Student: What surface does this minibinder cover on its target, a DUF1642 domain-containing protein from Salicibibacter?

Target: MNKPVDLSEVAEAIDFDADELYQFVNRKTGEIVVVNESTMRKANREEPFDEKHEWQKEERALAEDIIDNEDDYEPIPESYEVNDYQLMEIFIDSLSDEKKQATLTEAIRGKGAFRRFKDRIVDLNVEDDWHEFKEKEYLAFACRWCEENGIAYNE

Starting binder: SLRRRVASYGPKSPKAKEEMKEYLRELLAEGKLTEEQARDLIMMVDEGYAFAFVFYWLRKALR

Predicted starting complex, target first:
Amino acid sequence: MNKPVDLSEVAEAIDFDADELYQFVNRKTGEIVVVNESTMRKANREEPFDEKHEWQKEERALAEDIIDNEDDYEPIPESYEVNDYQLMEIFIDSLSDEKKQATLTEAIRGKGAFRRFKDRIVDLNVEDDWHEFKEKEYLAFACRWCEENGIAYNE
Amino acid sequence: SLRRRVASYGPKSPKAKEEMKEYLRELLAEGKLTEEQARDLIMMVDEGYAFAFVFYWLRKALR
Repeated sequence: MNKPVDLSEVAEAIDFDADELYQFVNRKTGEIVVVNESTMRKANREEPFDEKHEWQKEERALAEDIIDNEDDYEPIPESYEVNDYQLMEIFIDSLSDEKKQATLTEAIRGKGAFRRFKDRIVDLNVEDDWHEFKEKEYLAFACRWCEENGIAYNE
Repeated sequence: SLRRRVASYGPKSPKAKEEMKEYLRELLAEGKLTEEQARDLIMMVDEGYAFAFVFYWLRKALR
């Protein structure tokens, strides 16, 4: 019987990713696991393991388990698969303050949009509103992903 | 929160690394981590592992 994953943990994993990491849900245990890309690469190549610390031994064993039991592990989407730019547009459209809307609309035009947007939401005192909106949207994305992949989850 | 703060500094910020290590030292002082666990986590921070990786191992240690 498969144990459900915590949906908020899936959403956090999507939002808080890094280029050098792989993240998976183990669909049987409901656990999220994190492994370095380099460790996965070494395990795939069957390179000798020469690590001294216990966490390194555990990480290599995890990488080998993922390789040997591929059907048990579902890759968690990377943050770029959530269209953050579109989320910024939706958030801006939801604001009732027309001056704030205009300021943020201009901030997201052209290169450097994410940085200018982040600066402006602080300046306009809507930073907490943005984070609450983004968190809700990442939870919805995680929910759809779980359903599409047959992953049991708790809210 | 600590996650949000360290993310805001950028991925290899010395300031983010120091804040993460201070948090780990606080958990050690509170008895929530063993000395070995704290040492391993601090080493991960010092060696530049991504904070998502450090948080993963921290969560496991706190179980």

Tutor: An acidic surface with hydrophobic patches. The binder's first and fourth helices meet target Phe16, the fourth also covers Leu21, Val33 and Val34, and the third rests against Trp55. All structures and outcomes here come from computation, not experiment. Each mutant is built on, and compared with, the best design so far, the incumbent.

Student: How does affinity change with asparagine in place of binder Asp40, leucine in place of Phe53 and tyrosine in place of Phe55?

Tutor: It probably falls. Asn40 loses target Trp55, and Leu53 gains Val34 but gives up Asn36 and Glu59. Tyr55 keeps Phe16. Thinner packing around Trp55 may be responsible.

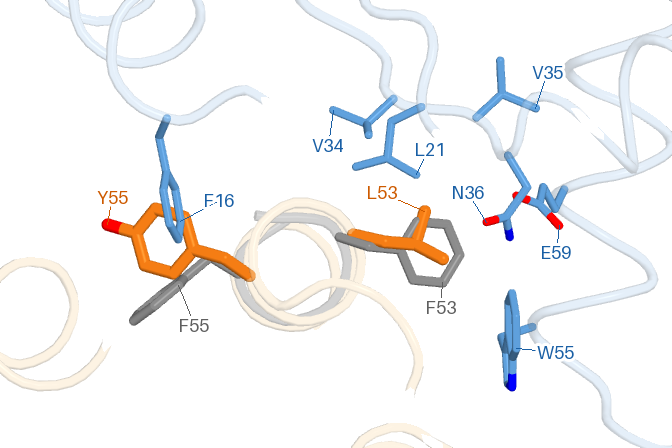
Leucine at 53 and tyrosine at 55 near target Phe16, Leu21 and Trp55, with old side chains gray, new ones orange and target residues blue. Here and below, any dashes link polar atoms that lie close in one sampled model; a bond that most other predictions lack is treated as absent in the text.

Student: Would leucine in place of Tyr56, tyrosine in place of Trp57 and lysine in place of Arg59 help or hurt?

Tutor: Hurt badly, by prediction. No reliable docking emerges. The original aromatics cover the target's valines and Trp55, while Arg59 pairs with Glu9 and Glu12, so three contact points change at once.

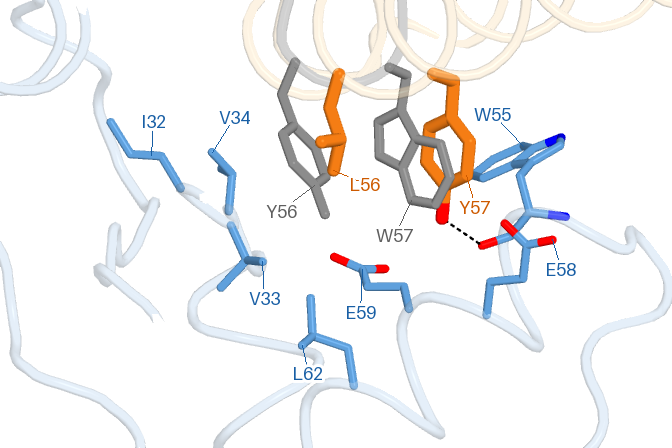
Leucine at 56 and tyrosine at 57, with target Val33, Val34 and Trp55.

Student: Do leucine in place of Ala7, leucine in place of Phe53 and threonine in place of Tyr56 beat the incumbent?

Tutor: No, predicted affinity is far poorer, and the binder's placement is uncertain. Removing two rings plausibly leaves target Leu21, Val33 and Val34 poorly covered.

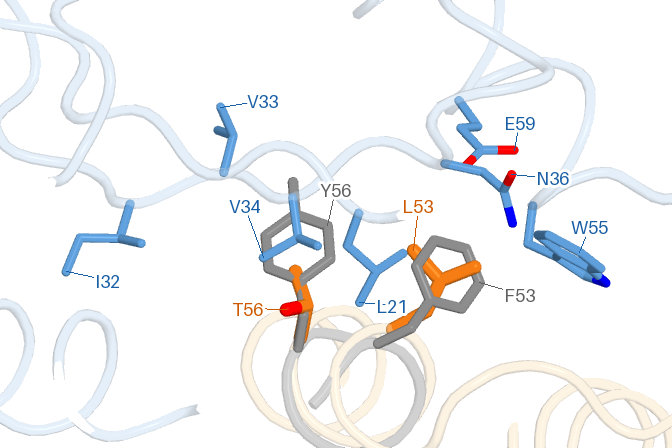
Leucine at 53 and threonine at 56, with target Leu21, Val33 and Val34.

Student: What follows from phenylalanine in place of Met44, serine in place of Ala52 and tyrosine in place of Arg59?

Tutor: Modelled binding becomes much weaker, again without a trustworthy pose. Tyrosine cannot form Arg59's salt bridges, and serine brings a hydroxyl to a position facing the target's nonpolar Phe16. Either could matter.

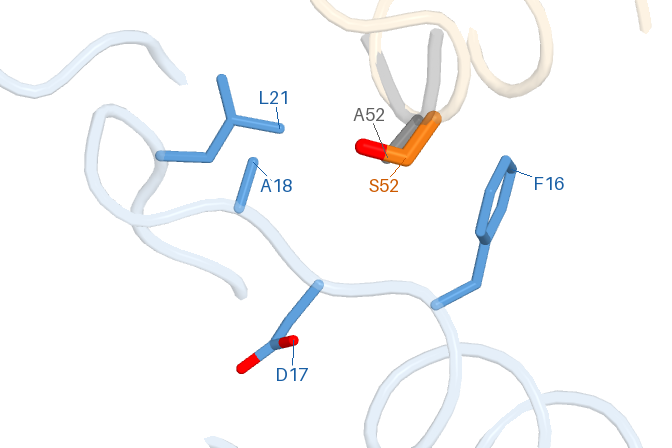
Serine at 52 near target Phe16 and Leu21, with the mutant laid onto the earlier pose.

Student: Is the candidate stronger or weaker with glutamate in place of Ala7, glutamate in place of Tyr49 and tyrosine in place of Phe51?

Tutor: Neither; it is predicted to be about equivalent. Glu7 still touches target Phe16, though Tyr51 does not. Glu49 loses Trp55 but hydrogen-bonds to Asn36, and binder Arg3 pairs with Glu12. Gains may offset losses.

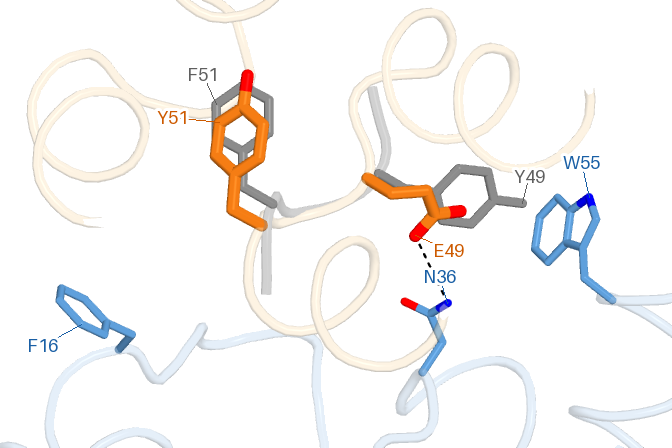
Glutamate at 49 and tyrosine at 51, with target Phe16, Asn36 and Trp55.

Student: What happens to affinity with glycine in place of Arg4, histidine in place of Tyr56 and tyrosine in place of Arg59?

Tutor: It probably drops. Gly4 loses target His131, His56 keeps Val34 but not Val33, and Tyr59 holds neither Glu9 nor Glu12. Shedding two positive charges likely suits this acidic surface poorly.

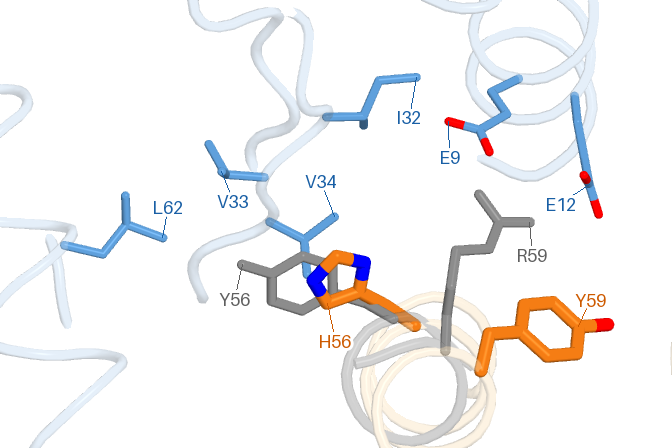
Histidine at 56 and tyrosine at 59, with target Glu9, Glu12, Val33 and Val34.

Student: Would lysine in place of Ala7, serine in place of Lys12 and glycine in place of Ala52 help or hurt?

Tutor: Help, the prediction says, and all three carry forward. Lys7 keeps target Phe16 while adding a salt bridge and a hydrogen bond to Asp15, the latter to its backbone. Binder Arg3 and Arg4 pair with Glu12 and Asp128. Ser12 makes no steady contact and Gly52 only grazes the target, so lysine is the likeliest contributor, though it isn't tested alone.

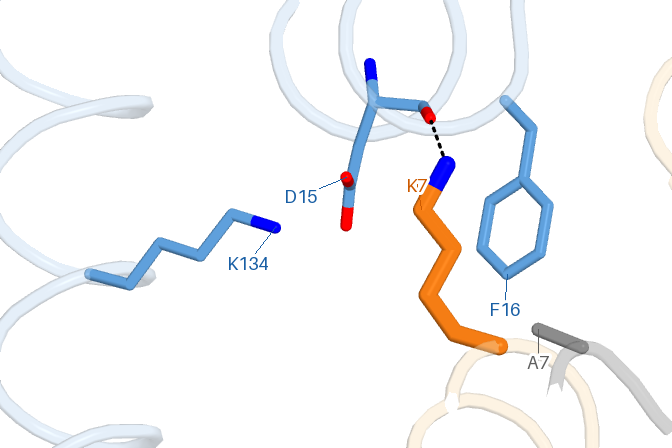
Lysine at 7, with target Asp15, Phe16 and Lys134.

Student: Do arginine in place of Lys7, proline in place of Met44 and glutamate in place of Arg59 improve on that?

Tutor: No, expected affinity is far poorer, with no dependable pose. Proline can disrupt the third helix, and the new glutamate would face target Glu9 and Glu12, inviting repulsion.

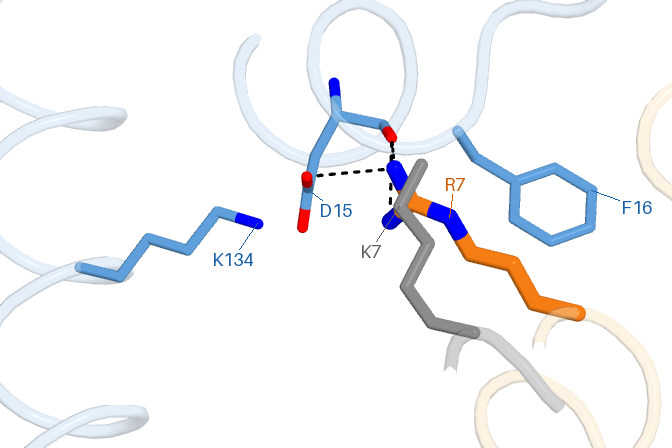
Arginine at 7, with target Asp15, Phe16 and Lys134.

Student: What is the consequence of glutamine in place of Arg3, valine in place of Ala50 and methionine in place of Phe53?

Tutor: Predicted binding weakens sharply. Neutral Gln3 loses the salt bridge to target Glu12. Val50 keeps alanine's partners, but Met53 leaves Asn36 and Trp55 for Val34 and Val35. A flexible chain may fill this site less well than a ring.

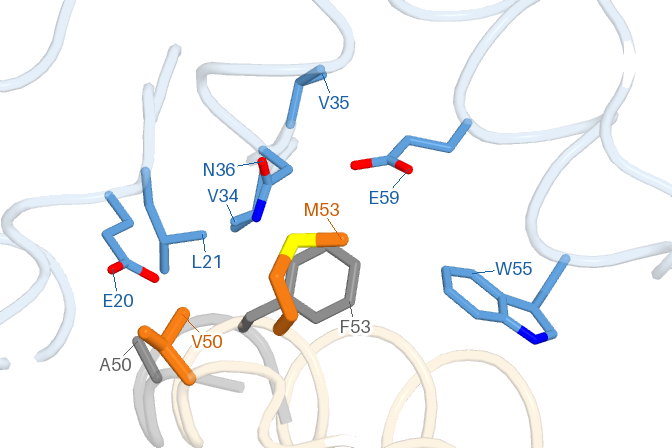
Methionine at 53 and valine at 50, with target Glu20, Leu21, Val34 and Trp55.

Student: Do lysine in place of Arg3, isoleucine in place of Phe51 and tyrosine in place of Phe53 make a stronger or weaker candidate?

Tutor: Weaker, as modelled. Yet Lys3 keeps arginine's contacts, Ile51 packs against target Phe16, and Tyr53 adds hydrogen bonds to Trp55 and Glu59. The cost may lie nearby, where binder Tyr49 loses Asn36 and Trp55.

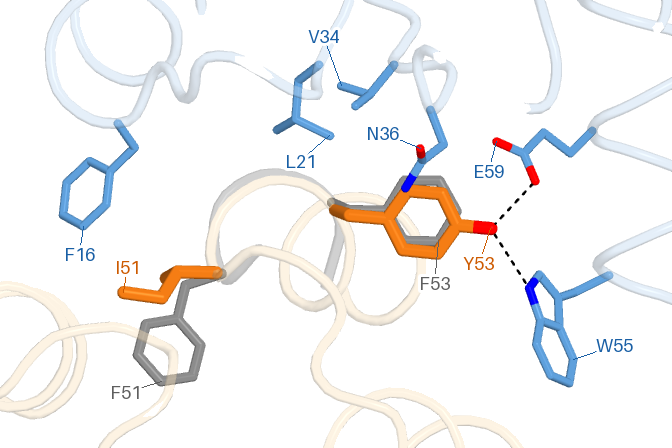
Tyrosine at 53 and isoleucine at 51, with target Phe16, Trp55 and Glu59.

Student: How does affinity respond to tyrosine in place of Ser8, aspartate in place of Tyr49 and lysine in place of Arg59?

Tutor: It probably falls steeply. Tyr8 reaches target Lys118 and Lys59 pairs with Glu9 and Glu12, but short Asp49 loses Trp55 and scarcely meets Asn36. Binder Arg4 and Arg63 also lose salt bridges, which may add to the cost.

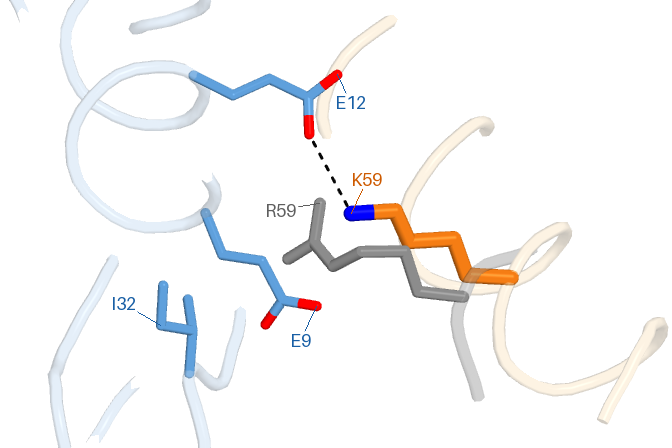
Lysine at 59, with target Glu9, Glu12 and Ile32.

Student: Would lysine in place of Arg3, methionine in place of Phe53 and glutamine in place of Arg59 help or hurt?

Tutor: They are predicted to hurt a lot. Lys3 keeps target Glu12 but loses Phe16, Met53 again misses Trp55, and Gln59 makes no lasting contact. Packing and charge pairing both seem to suffer.

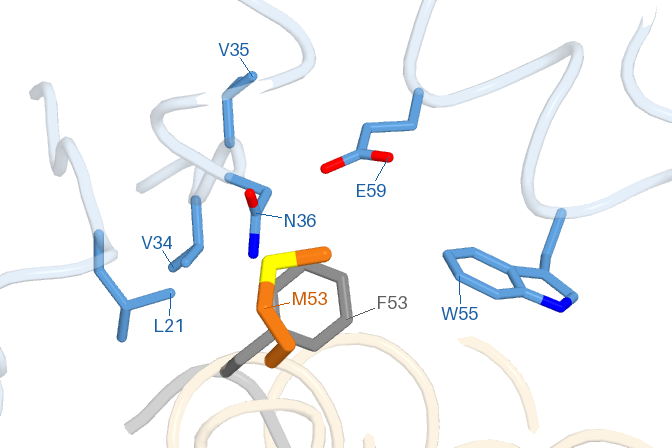
Methionine at 53, with target Leu21, Val34, Asn36 and Trp55.

Student: Do glutamate in place of Pro11, tryptophan in place of Met43 and glutamine in place of Trp57 outdo the incumbent?

Tutor: Yes, predicted affinity is better, and this becomes the incumbent. Glu11 packs against target Phe16, which proline did not. Trp43 puts a broad ring against Trp55, perhaps compensating for Gln57, which only brushes it. Binder Lys7 gains a backbone hydrogen bond with Lys118, despite sitting near positive Lys134, and Ser8 bonds to Glu127. No single mutation can claim the gain.

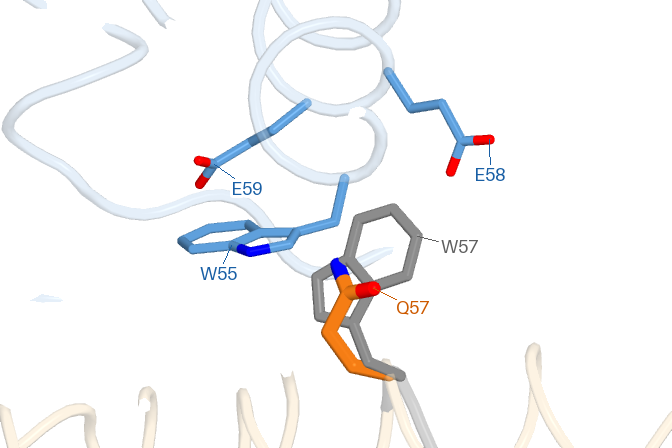
Glutamine at 57, with target Trp55, Glu58 and Glu59.

Student: What comes of alanine in place of Arg3, alanine in place of Lys7 and proline in place of Glu11?

Tutor: Computed binding becomes much weaker. Both alanines still touch target Phe16, but the salt bridges to Glu12 and Asp15 vanish, and Pro11 loses Phe16. Nonpolar contact alone seems insufficient for the first helix.

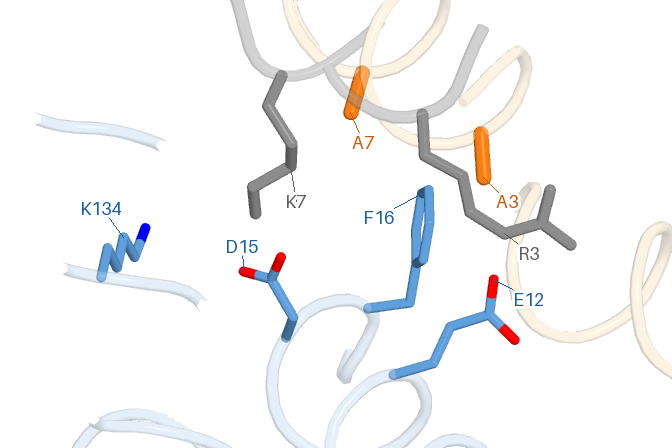
Alanines at 3 and 7, with target Glu12, Asp15 and Phe16.

Student: Is it stronger or weaker with phenylalanine in place of Lys7, phenylalanine in place of Ser8 and histidine in place of Arg59?

Tutor: Far weaker, the prediction suggests. The phenylalanines pack around target Lys118, but position 7 abandons Asp15 and Phe16. His59 offers a hydrogen bond to Glu9 instead of salt bridges. The added packing apparently cannot repay the lost charges.

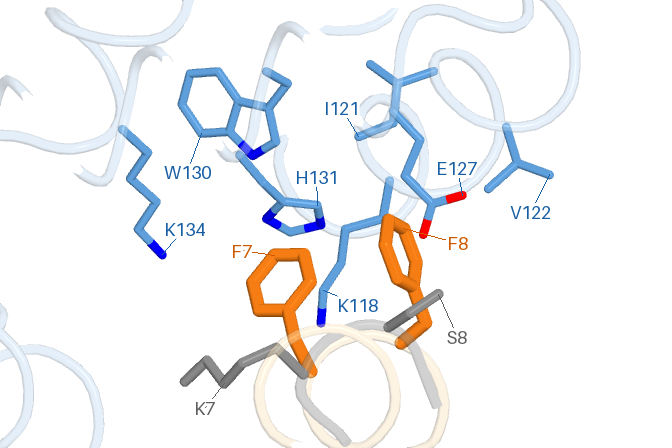
Phenylalanines at 7 and 8, with target Lys118, Val122, Glu127 and His131.

Student: How does affinity change with arginine in place of Lys7, valine in place of Phe53 and leucine in place of Arg59?

Tutor: It probably drops a long way, and the binder shifts. Arg7 keeps target Asp15 and Phe16, but Val53 retains only Asn36 and Leu59 loses both glutamates, making those two the likelier causes.

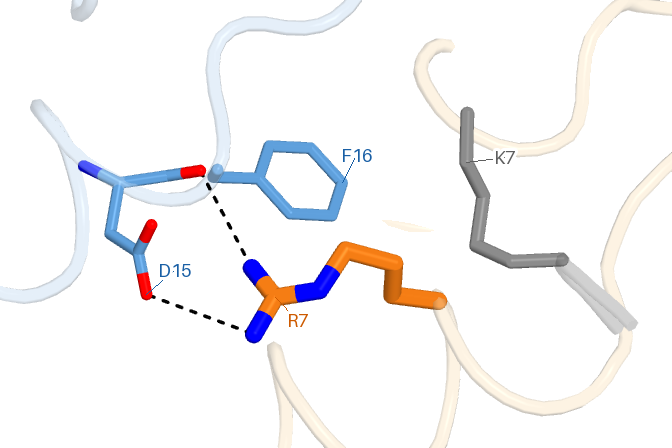
Arginine at 7 near target Asp15 and Phe16, with the old binder laid onto the new pose.

Student: Would isoleucine in place of Val6, arginine in place of Gln57 and glycine in place of Arg63 help or hurt?

Tutor: Neither, really, by prediction, so the incumbent stays. Ile6, like valine, just skims target Phe16. Arg57 packs against Trp55 and pairs with Glu58, but binder Lys60 loses that partner and Gly63 loses Glu31. It looks like an even trade.

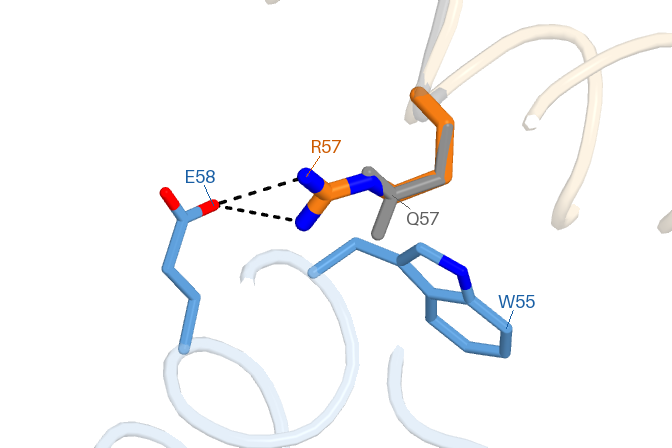
Arginine at 57, with target Trp55 and Glu58.

Student: Do leucine in place of Val6, glutamine in place of Glu11 and proline in place of Asp40 give better affinity?

Tutor: No, it is expected to be poorer. Leu6 and Gln11 lose touch with target Phe16, and Pro40 hardly reaches Trp55 and may strain its helix. The first helix also loses its bonds to Lys118, Glu127 and Glu135.

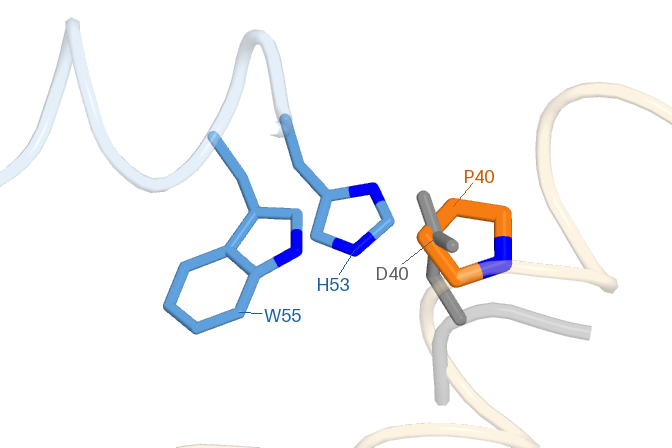
Proline at 40, with target His53 and Trp55.

Student: What is the effect of leucine in place of Glu11, alanine in place of Glu22 and alanine in place of Gly52?

Tutor: Predicted binding weakens. Leu11 and Ala52 both pack against target Phe16, and position 22 stays off the interface, so their own contacts don't explain it. Binder Lys7 and Ser8 lose their hydrogen bonds to Lys118 and Glu127, perhaps through a subtle repositioning.

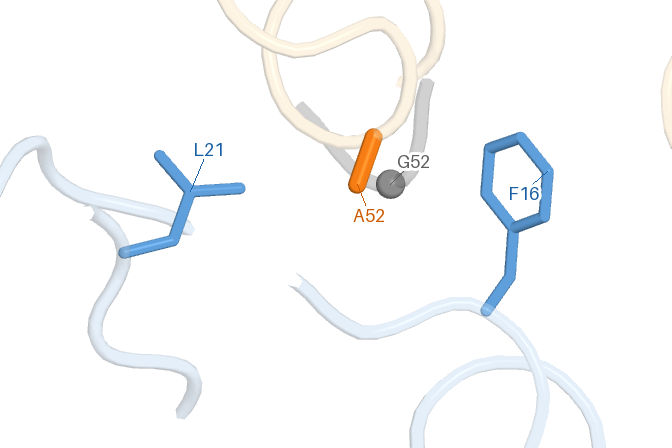
Alanine at 52, with target Phe16 and Leu21.

Student: Which design is best overall?

Tutor: The one carrying Lys7, Glu11, Ser12, Trp43, Gly52 and Gln57. Its interface is confidently modelled, and its predicted binding is far better than the starting binder's.

Final binder: SLRRRVKSYGESSPKAKEEMKEYLRELLAEGKLTEEQARDLIWMVDEGYAFGFVFYQLRKALR

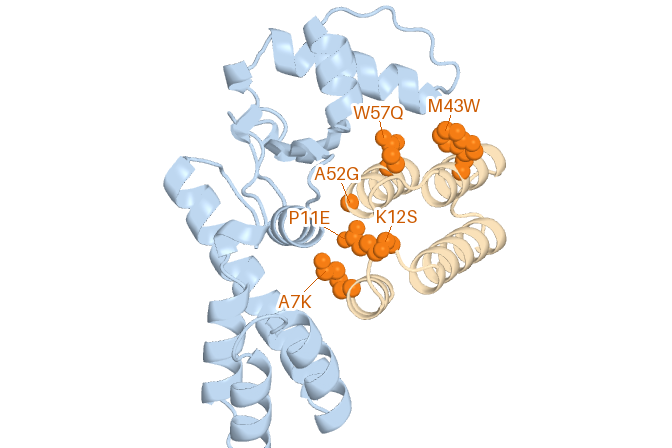
The whole final complex, with the target pale blue, the binder pale orange and side chains that differ from the start as orange spheres.

Student: So what does this target want from a binder?

Tutor: The predictions favor a nonpolar center flanked by positive charges, though mutations always come in groups, so each preference is an inference. In the center, binder Phe53 spans target Leu21, Val34, Asn36, Trp55 and Glu59, and every mutant replacing it fares worse. Aromatic Tyr56 covers the valines, while Trp43, Met44 and Tyr49 gather around target Trp55.

At the flanks, long basic side chains are favored: binder Arg3 for target Glu12, Lys7 for Asp15, and Arg59 for Glu9 and Glu12. The best design also has Glu11 against target Phe16 and a small, polar Ser8 bonded to Glu127. Binder positions 57 and 63 seem more forgiving.

The predictions argue against shrinking the rings at 53 and 56, replacing Arg59, stripping positive charge from the first helix, or putting proline in the third.